# Residue replacements in an antibody Fv against a RelE/StbE family toxin

The target was an addiction module RelE/StbE family toxin from Alphaproteobacteria: MRIRATSSAERDLVGIRRYISVDNPRAAQRVVGRIRSSAMRLVDQPEIGRPGERDGTREWVVSGLPYIIVYRVDWTRAEIVLLNVFHGAQDR

The starting Fv, numbered sequentially along each chain, was: VH: EVQLQQSGPELVKPGASVKISCKASGYNFTNGPLNWVKQSPEKSLEWIGEMYPFEGQATYNQNFKAKATLTVDQSSSTAYMQLKSLTSEDSAVYYCARYSRIRGHRHLTLIDVWGTGTTVTVSS VL: DIQMTQSPASLSASVGATVTITCRTSENIRNSLAWYQQRQGKSPQLLVYAASNLADGVPSRFSGSGSGTQYSLKINSLQSEDVARYYCQHNFYVLLTFGGGTQLEIK

The predicted pose of the binder on its target:
Amino acid sequence: MRIRATSSAERDLVGIRRYISVDNPRAAQRVVGRIRSSAMRLVDQPEIGRPGERDGTREWVVSGLPYIIVYRVDWTRAEIVLLNVFHGAQDR
Amino acid sequence: EVQLQQSGPELVKPGASVKISCKASGYNFTNGPLNWVKQSPEKSLEWIGEMYPFEGQATYNQNFKAKATLTVDQSSSTAYMQLKSLTSEDSAVYYCARYSRIRGHRHLTLIDVWGTGTTVTVSS
Amino acid sequence: DIQMTQSPASLSASVGATVTITCRTSENIRNSLAWYQQRQGKSPQLLVYAASNLADGVPSRFSGSGSGTQYSLKINSLQSEDVARYYCQHNFYVLLTFGGGTQLEIK
């Protein structure tokens, strides 16, 4: 399976990098890298995330970080579609 | 106090290149990206891109990828923007500007400090 | 990309008046909106962030409001020093976009 990020997911990742980099530029790149690496687990285990709040979505909690990946599995195209990345304390 | 001091006005010929500087003071230069913004003579504002000074990495508005190159010198806390193949449409005031963040909002950063501005005039 | 529509393009009012400038967005930007003031020959300065929060040192006669796709900057008791160009700006997407601006004049 392949990973495809929507424009909304890319926006979320860029915002996370911008936000963290203001106080901790070293950590910003590392945190985004860990989120992307954690998303790669979904290629091998597409259904590992819990059912999401919206029908047809799933949620994967990034281990050791307060970030949640919202995604869907497109079995027809063999794609993992990343929809959003949220901070666990954020209003969704 | 946070300040972004830009280089002085440039008068250049069509086809030339120009390099604008933006010297930061009053904060750690590597904290957060630095933006570049074009203000046309008609006063429209366009985001050119951002530079992360810690990594030396730039991200560009696609409309400016062929026009602008962003660089930094961490040792002097100075950001640079080079504009190449200048035409009269590049005549504008160019600003550097700093991000800050707003606590409690996802993805929320904002431009809080603008540089002094650099006027580029491309003579016909 | 988010489309930003700022209105009016120009505005003339008397000292002491109340004026309102609006900014509409093509999508919900979840209050990721700022307002800037640019006086003649000066750099833009932040007035309002996160739709409704006044920046430090900004007079209380300025206020921001709105949510979703519609936002407003209000100036109560207009002063002569408020002659400037005003911009809204979002940072909800990677590409930062500014409104077209509003030129405020005193009649």
């Amino acid at each position: 399976m392949r990973i495809r990020a929507t424009s909304s997911a890319e926006r979320d990742l860029v915002g996370i990098r911008r936000y963290i980099s203001v106080d901790n530029p070293r950590a910003a790149q590392r945190v985004v890298g860990r989120i992307r690496s954690s998303a790669m687990r979904l290629v091998d285990q597409p259904e590992i995330g819990r059912p999401g709040e919206r029908d047809g979505t799933r949620e994967w909690v990034v281990s050791g970080l307060p970030y949640i990946i919202v995604y869907r599995v497109d079995w027809t195209r063999a794609e993992i579609v990343l929809l959003n990345v949220f901070h666990g304390a954020q209003d969704r | 106090e946070v300040q972004l001091q830009q280089s002085g006005p440039e008068l250049v010929k069509p086809g030339a290149s120009v390099k604008i500087s933006c010297k930061a003071s009053g904060y750690n230069f590597t904290n957060g990206p630095l933006n570049w913004v074009k203000q046309s003579p008609e006063k429209s504002l366009e985001w050119i891109g951002e530079m992360y000074p810690f990594e030396g990495q730039a991200t560009y508005n696609q409309n400016f990828k062929a026009k602008a190159t962003l660089t930094v010198d961490q040792s002097s806390s100075t950001a640079y923007m080079q504009l190449k193949s200048l035409t009269s449409e590049d005549s504008a005031v160019y600003y550097c500007a700093r991000y800050s963040r707003i606590r409690g909002h996802r993805h929320l950063t904002l431009i809080d400090v603008w540089g002094t501005g650099t006027t580029v005039t491309v003579s016909s | 990309d988010i489309q930003m529509t700022q209105s009016p393009a120009s505005l003339s009012a008397s000292v002491g008046a109340t004026v309102t400038i609006t900014c509409r967005t093509s999508e919900n930007i979840r209050n990721s909106l700022a307002w800037y003031q640019q006086r003649q020959g000066k750099s833009p300065q932040l007035l309002v962030y996160a739709a409704s929060n006044l920046a430090d040192g900004v007079p209380s006669r300025f206020s921001g409001s709105g949510s979703g796709t519609q936002y407003s900057l209000k100036i109560n008791s207009l002063q002569s020093e408020d002659v400037a160009r005003y911009y809204c700006q979002h940072n909800f997407y990677v590409l930062l976009t500014f409104g077209g601006g509003t030129q405020l004049e005193i009649k």

All structures and binding effects here are computed predictions that experiments would have to confirm.

## VH Asn31Ile + VL Leu96Asp

As a result of VH Asn31Ile + VL Leu96Asp, much predicted affinity was lost, and the starting Fv remained the incumbent. VH Asn31, in CDR-H1, had rested against target Val22 and hydrogen-bonded to its backbone, which an isoleucine side chain cannot do. VL Leu96, in CDR-L3, had only grazed target Arg18. The variant could not be placed reliably on the target, and either replacement may have been responsible.

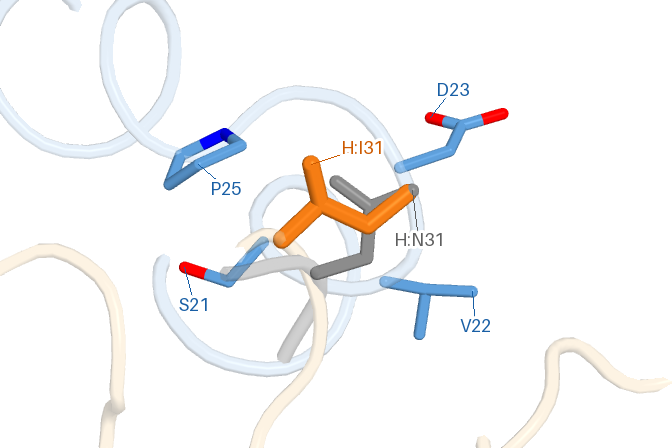
VH Asn31Ile is shown near target Ser21, Val22, Asp23 and Pro25, with the old side chain gray, the new one orange and target residues blue. These views use one predicted model apiece and draw its polar contacts as dashes; the text follows the consensus of the predictions, so the two can differ.

## VH His105Ser

The VH His105Ser variant was predicted to bind the target better and became the incumbent. In CDR-H3, histidine had barely reached target Tyr19, whereas serine formed a backbone hydrogen bond with it. VH His107 also gained packing against target Gln90. The smaller side chain may have let the loop settle more comfortably.

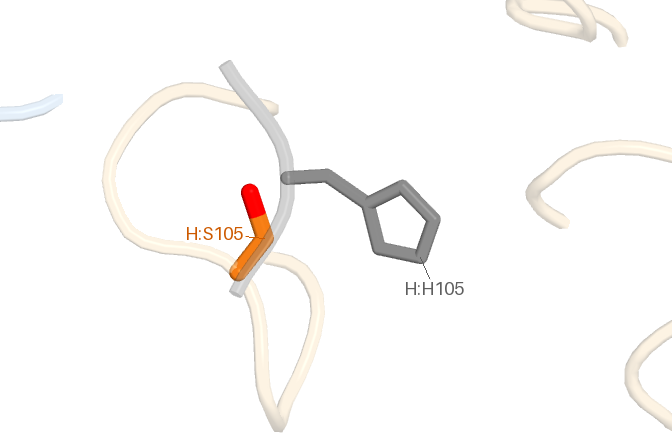
VH His105Ser is shown with no target residue close enough to be drawn.

## VH Arg106Pro

The binder bearing VH Arg106Pro underperformed the incumbent in predicted binding and was set aside. This CDR-H3 arginine had packed against target His87, while proline touched His87, Ala89 and Gln90, so the contacts did not explain the loss. Proline restricts the backbone and lacks an amide hydrogen, which may have suited this loop poorly.

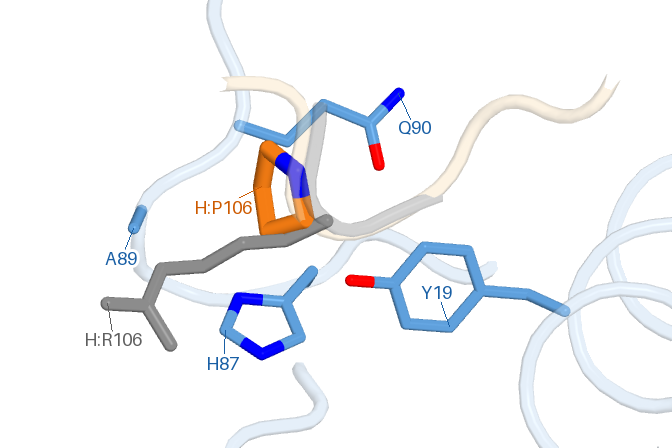
VH Arg106Pro is shown near target Tyr19, His87, Ala89 and Gln90.

## VH Tyr99Met

With VH Tyr99Met, modelled binding rose, and this design became the incumbent. The CDR-H3 tyrosine had both packed against and hydrogen-bonded to target Arg18. Methionine kept only the packing, and the backbone bond from VH Ser105 to target Tyr19 also disappeared. The gain was therefore not evident from the contacts, though a flexible, nonpolar chain may have fitted against the arginine more easily than a rigid ring.

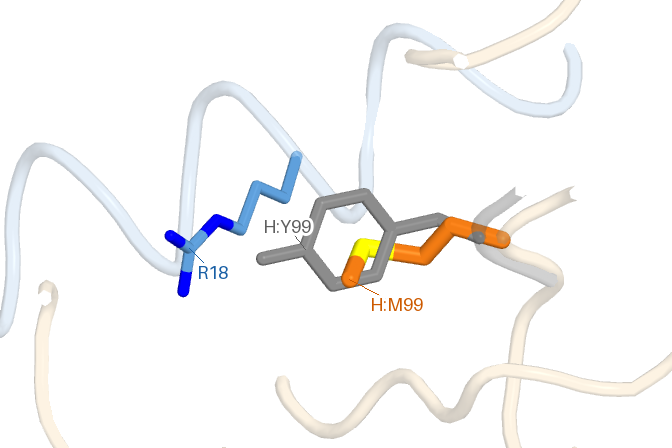
VH Tyr99Met is shown beside target Arg18.

## VL Phe92Gln + VL Tyr93Ser

With VL Phe92Gln + VL Tyr93Ser, the predicted interface was likely better than the incumbent's, and both replacements were carried forward. Both CDR-L3 rings had leaned on target Arg11. Afterward, VL Gln92 only brushed target Arg11 and Gly15, while VL Ser93 preserved its position's backbone hydrogen bond to target Arg18.

Target Arg11 found new partners, packing against framework VL Ile2 and forming a salt bridge with VL Glu27 of CDR-L1. A backbone bond to target Tyr19 also returned at VH Ser105 and vanished at VH Arg106. Removing aromatic bulk plausibly let Arg11 reach a complementary charge, but neither replacement could be credited alone.

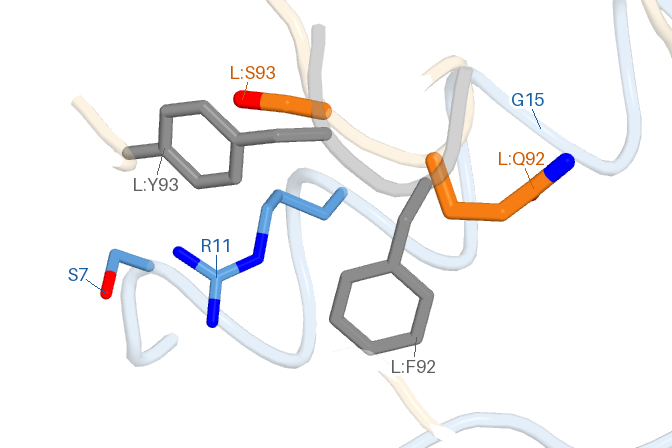
VL Phe92Gln + VL Tyr93Ser are shown near target Ser7, Arg11 and Gly15.

## VH Phe54Leu

According to the prediction, VH Phe54Leu made the binder no better or worse at holding the target, so the incumbent stayed. Leucine packed against target Pro25 and Arg26 as the CDR-H2 phenylalanine had, suggesting that this patch accepted a nonpolar side chain without a ring. Elsewhere, VH Tyr52 lost its packing on target Arg18, VH Ser105 its bond to target Tyr19, and VL Ile2 its packing on target Arg11, all without evident cost.

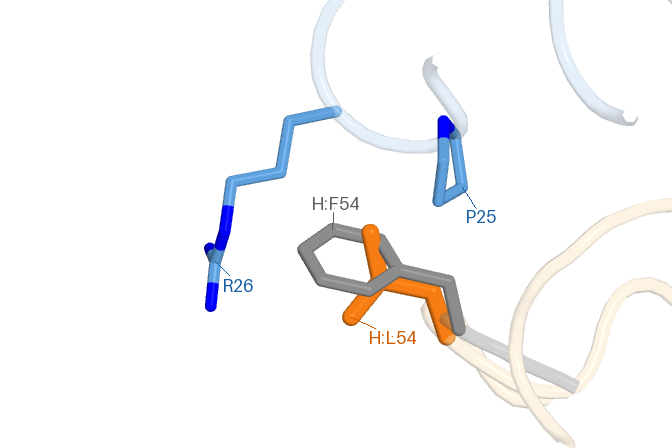
VH Phe54Leu is shown beside target Pro25 and Arg26.

## VH Arg106Ser

As a result of VH Arg106Ser, predicted affinity was neither gained nor lost, and the replacement was not kept. In the incumbent, the arginine lay against target His87 and Ala89, whereas serine reached only His87. Neither the length nor the positive charge of arginine seemed necessary here.

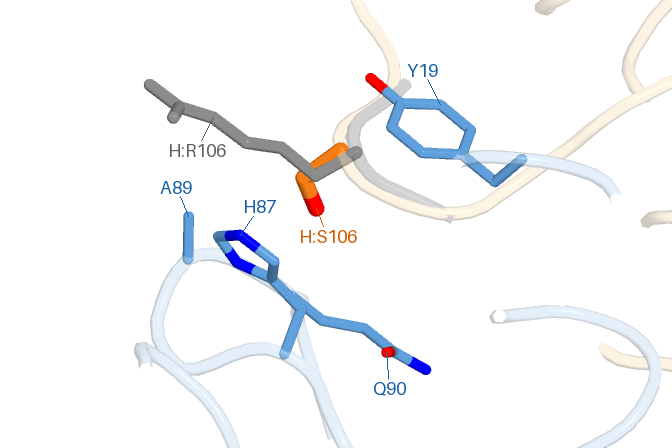
VH Arg106Ser is shown near target Tyr19, His87, Ala89 and Gln90.

## VL Val94Leu

The VL Val94Leu variant was predicted to bind about as well as the incumbent, which was retained. The CDR-L3 valine had packed against target Arg11 and Val14, with a backbone hydrogen bond to target Arg18. Leucine kept these contacts and extended to target Glu10, while VL Asp1 gained a salt bridge with target Arg11. These additions brought no clear benefit, perhaps because exposed contacts compete with water.

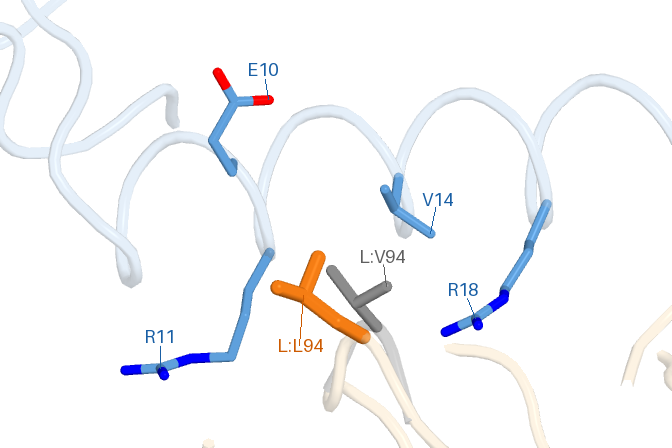
VL Val94Leu is shown near target Glu10, Arg11, Val14 and Arg18.

## VH Met99Ala

The binder bearing VH Met99Ala fell far below the incumbent in predicted binding and was dropped. Methionine had packed against target Arg18, and with alanine no dependable binding pose emerged. Since tyrosine and methionine had both supported a complex, the position probably needed a side chain large enough to reach that arginine.

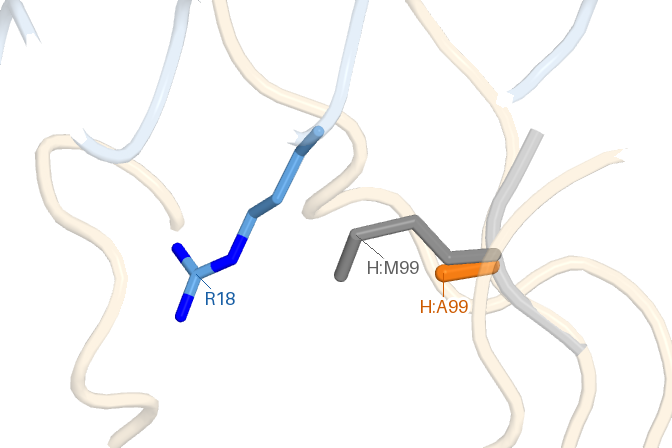
VH Met99Ala is shown beside target Arg18, with the variant laid onto the earlier design's pose.

## VH Arg106Thr

With VH Arg106Thr, modelled binding held steady, leaving the incumbent in place. Threonine kept the arginine's contact with target His87 but not with Ala89, and VL Ile2 lost its packing on target Arg11. Serine and threonine were thus both tolerated, which suggested that the earlier proline penalty came from the backbone constraint more than from removing arginine.

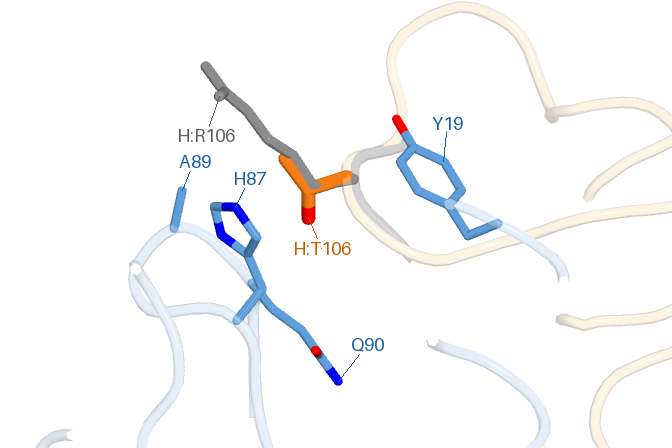
VH Arg106Thr is shown near target Tyr19, His87, Ala89 and Gln90.

## VH Tyr52Ala

For VH Tyr52Ala, the predicted interface was likely far worse than that of the incumbent, which stayed. This CDR-H2 tyrosine had lain across target Arg17, Arg18 and Ser21 on a helix, whereas alanine made no lasting contact. Target Arg17 also lost its salt bridge with VH Glu55 and its hydrogen bond with VH Gln57.

A new salt bridge from VH Glu50 to target Arg17, and packing of VH Asn31 on target Asp23, did not compensate. The ring may have both covered the helix and held Arg17 toward its polar partners.

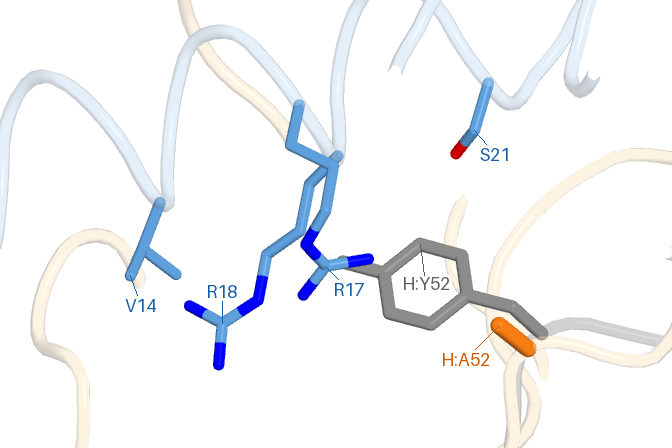
VH Tyr52Ala is shown near target Val14, Arg17, Arg18 and Ser21.

## VH His107Tyr

According to the prediction, VH His107Tyr left the binder's hold on the target about the same, and it was not adopted. The CDR-H3 histidine had packed against target Gln90, in a loop near the toxin's C-terminus. Tyrosine kept that contact and added target His87, but extra coverage of this region apparently counted for little.

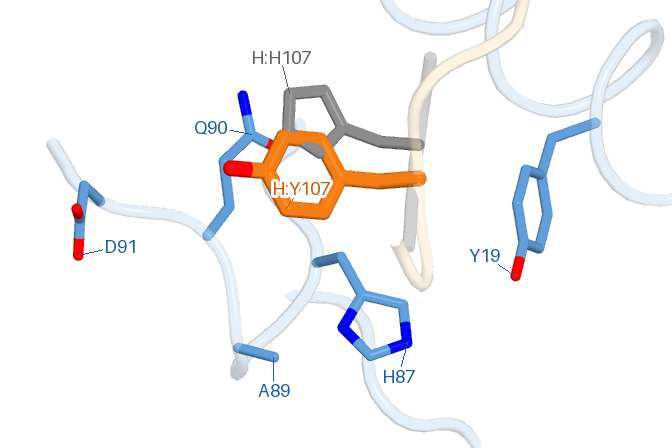
VH His107Tyr is shown near target Tyr19, His87, Ala89, Gln90 and Asp91.

## VH His107Asn

As a result of VH His107Asn, computed affinity showed no clear gain or loss, and the incumbent stood. Asparagine exchanged the histidine's packing on target Gln90 for a hydrogen bond, a natural interaction for an amide. With histidine, tyrosine and asparagine all performing alike, the position appeared permissive.

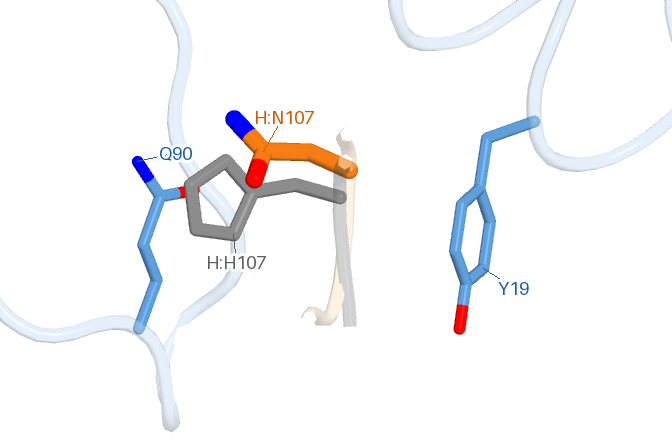
VH His107Asn is shown near target Tyr19 and Gln90.

## VH Tyr52His + VH Leu108Gly

The VH Tyr52His + VH Leu108Gly variant was predicted to bind worse, and neither replacement was kept. Histidine retained the tyrosine's packing on target Arg17 but not on Arg18 or Ser21. At VH position 108, in CDR-H3, leucine and glycine alike only skimmed target Tyr19. The smaller ring was a plausible cause, but glycine could also have loosened the loop, and the effects could not be separated.

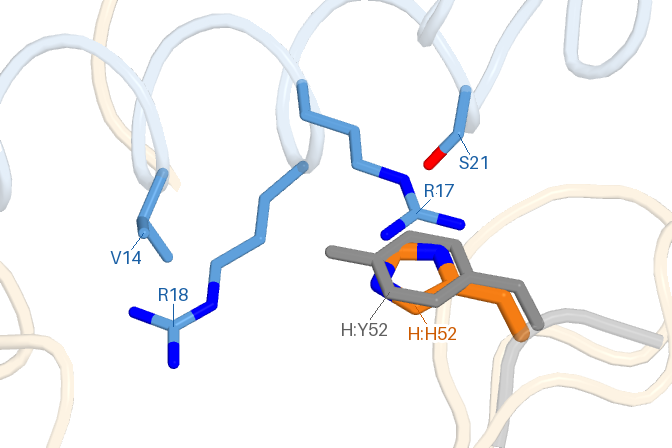
VH Tyr52His is shown near target Val14, Arg17, Arg18 and Ser21.

## VH Ser100Phe

The binder bearing VH Ser100Phe greatly underperformed the incumbent in predicted binding and was discarded. The CDR-H3 serine had made only glancing contact with target Val22. Phenylalanine instead packed against target Gln90 and Arg92 in a shifted pose. VH Met99 lost its packing on target Arg18, while VH Arg101 and VH Ser105 lost their hydrogen bonds to target Tyr19. The ring probably did not fit the original arrangement, so little contact had not meant room to grow.

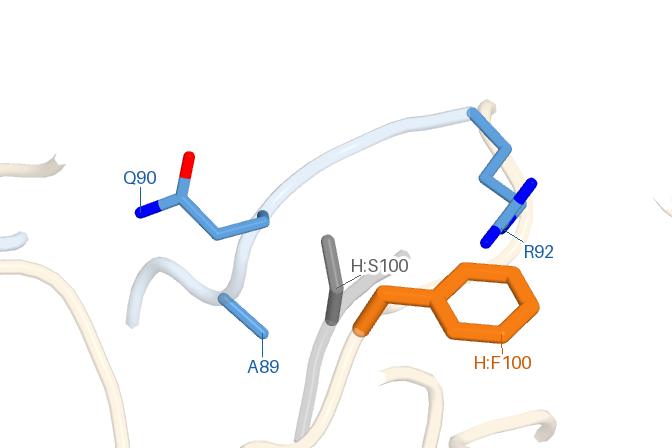
VH Ser100Phe is shown near target Ala89, Gln90 and Arg92, with the old binder laid onto the new pose.

## VH Tyr52Leu

With VH Tyr52Leu, modelled binding dropped sharply, and the incumbent was kept. Leucine packed against target Arg17 but lost the tyrosine's contacts with target Arg18 and Ser21. Every replacement tried here gave up that reach, suggesting that a large, flat ring mattered more than hydrophobicity alone.

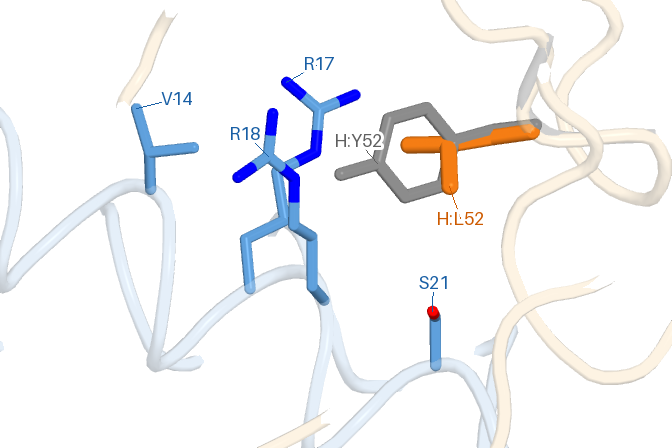
VH Tyr52Leu is shown near target Val14, Arg17, Arg18 and Ser21.

## The final design

The best design combined VH Tyr99Met + VH His105Ser + VL Phe92Gln + VL Tyr93Ser. It was predicted to bind far better than the starting Fv, with a confidently modelled interface.

Its sequence was: VH: EVQLQQSGPELVKPGASVKISCKASGYNFTNGPLNWVKQSPEKSLEWIGEMYPFEGQATYNQNFKAKATLTVDQSSSTAYMQLKSLTSEDSAVYYCARMSRIRGSRHLTLIDVWGTGTTVTVSS VL: DIQMTQSPASLSASVGATVTITCRTSENIRNSLAWYQQRQGKSPQLLVYAASNLADGVPSRFSGSGSGTQYSLKINSLQSEDVARYYCQHNQSVLLTFGGGTQLEIK

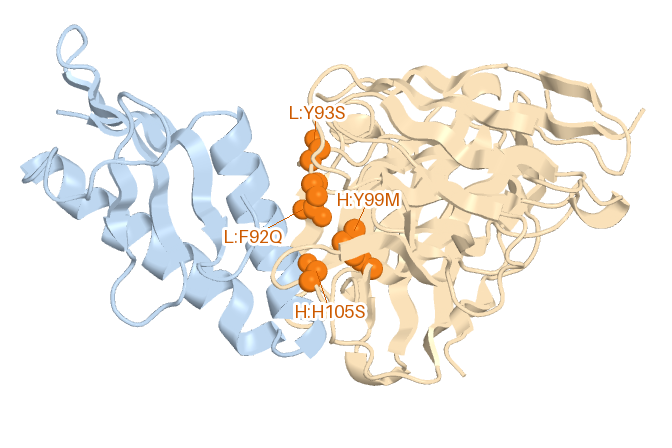
The whole final complex is shown with the target pale blue, the binder pale orange and the side chains that differ from the start as orange spheres.

## What the predictions favored

The predictions favored a binder that gripped the target helix running through Arg11, Arg17 and Arg18, meeting those arginines with both acidic and packing side chains. Target Arg18 paired with VH Glu50, lay against VH Met99 and hydrogen-bonded to the backbone of VL Ser93 and VL Val94. Target Arg17 was held by VH Glu55 and VH Gln57, and target Arg11 by VL Glu27 and VL Ile2. Farther along, VH Asn31 and VH Gly32 bonded to the target backbone at Val22 and Ser21, and VH Arg101 formed a salt bridge with target Asp23, although none of these was tested alone.

The clearest preferences were for tyrosine at VH 52, a long, flexible nonpolar chain at VH 99, and small side chains at VH 100 and VH 105. Glutamine and serine together were favored over the aromatic pair at VL 92 and VL 93. Leucine was tolerated at VH 54 and VL 94, and VH 106 and VH 107 accepted varied polar residues without gain.

The predictions disfavored shrinking VH 52, alanine at VH 99, a bulky ring at VH 100, proline at VH 106, and the combination VH Asn31Ile + VL Leu96Asp. Preserving the fit around the arginine-rich helix appeared to matter more than adding contacts toward the toxin's C-terminus.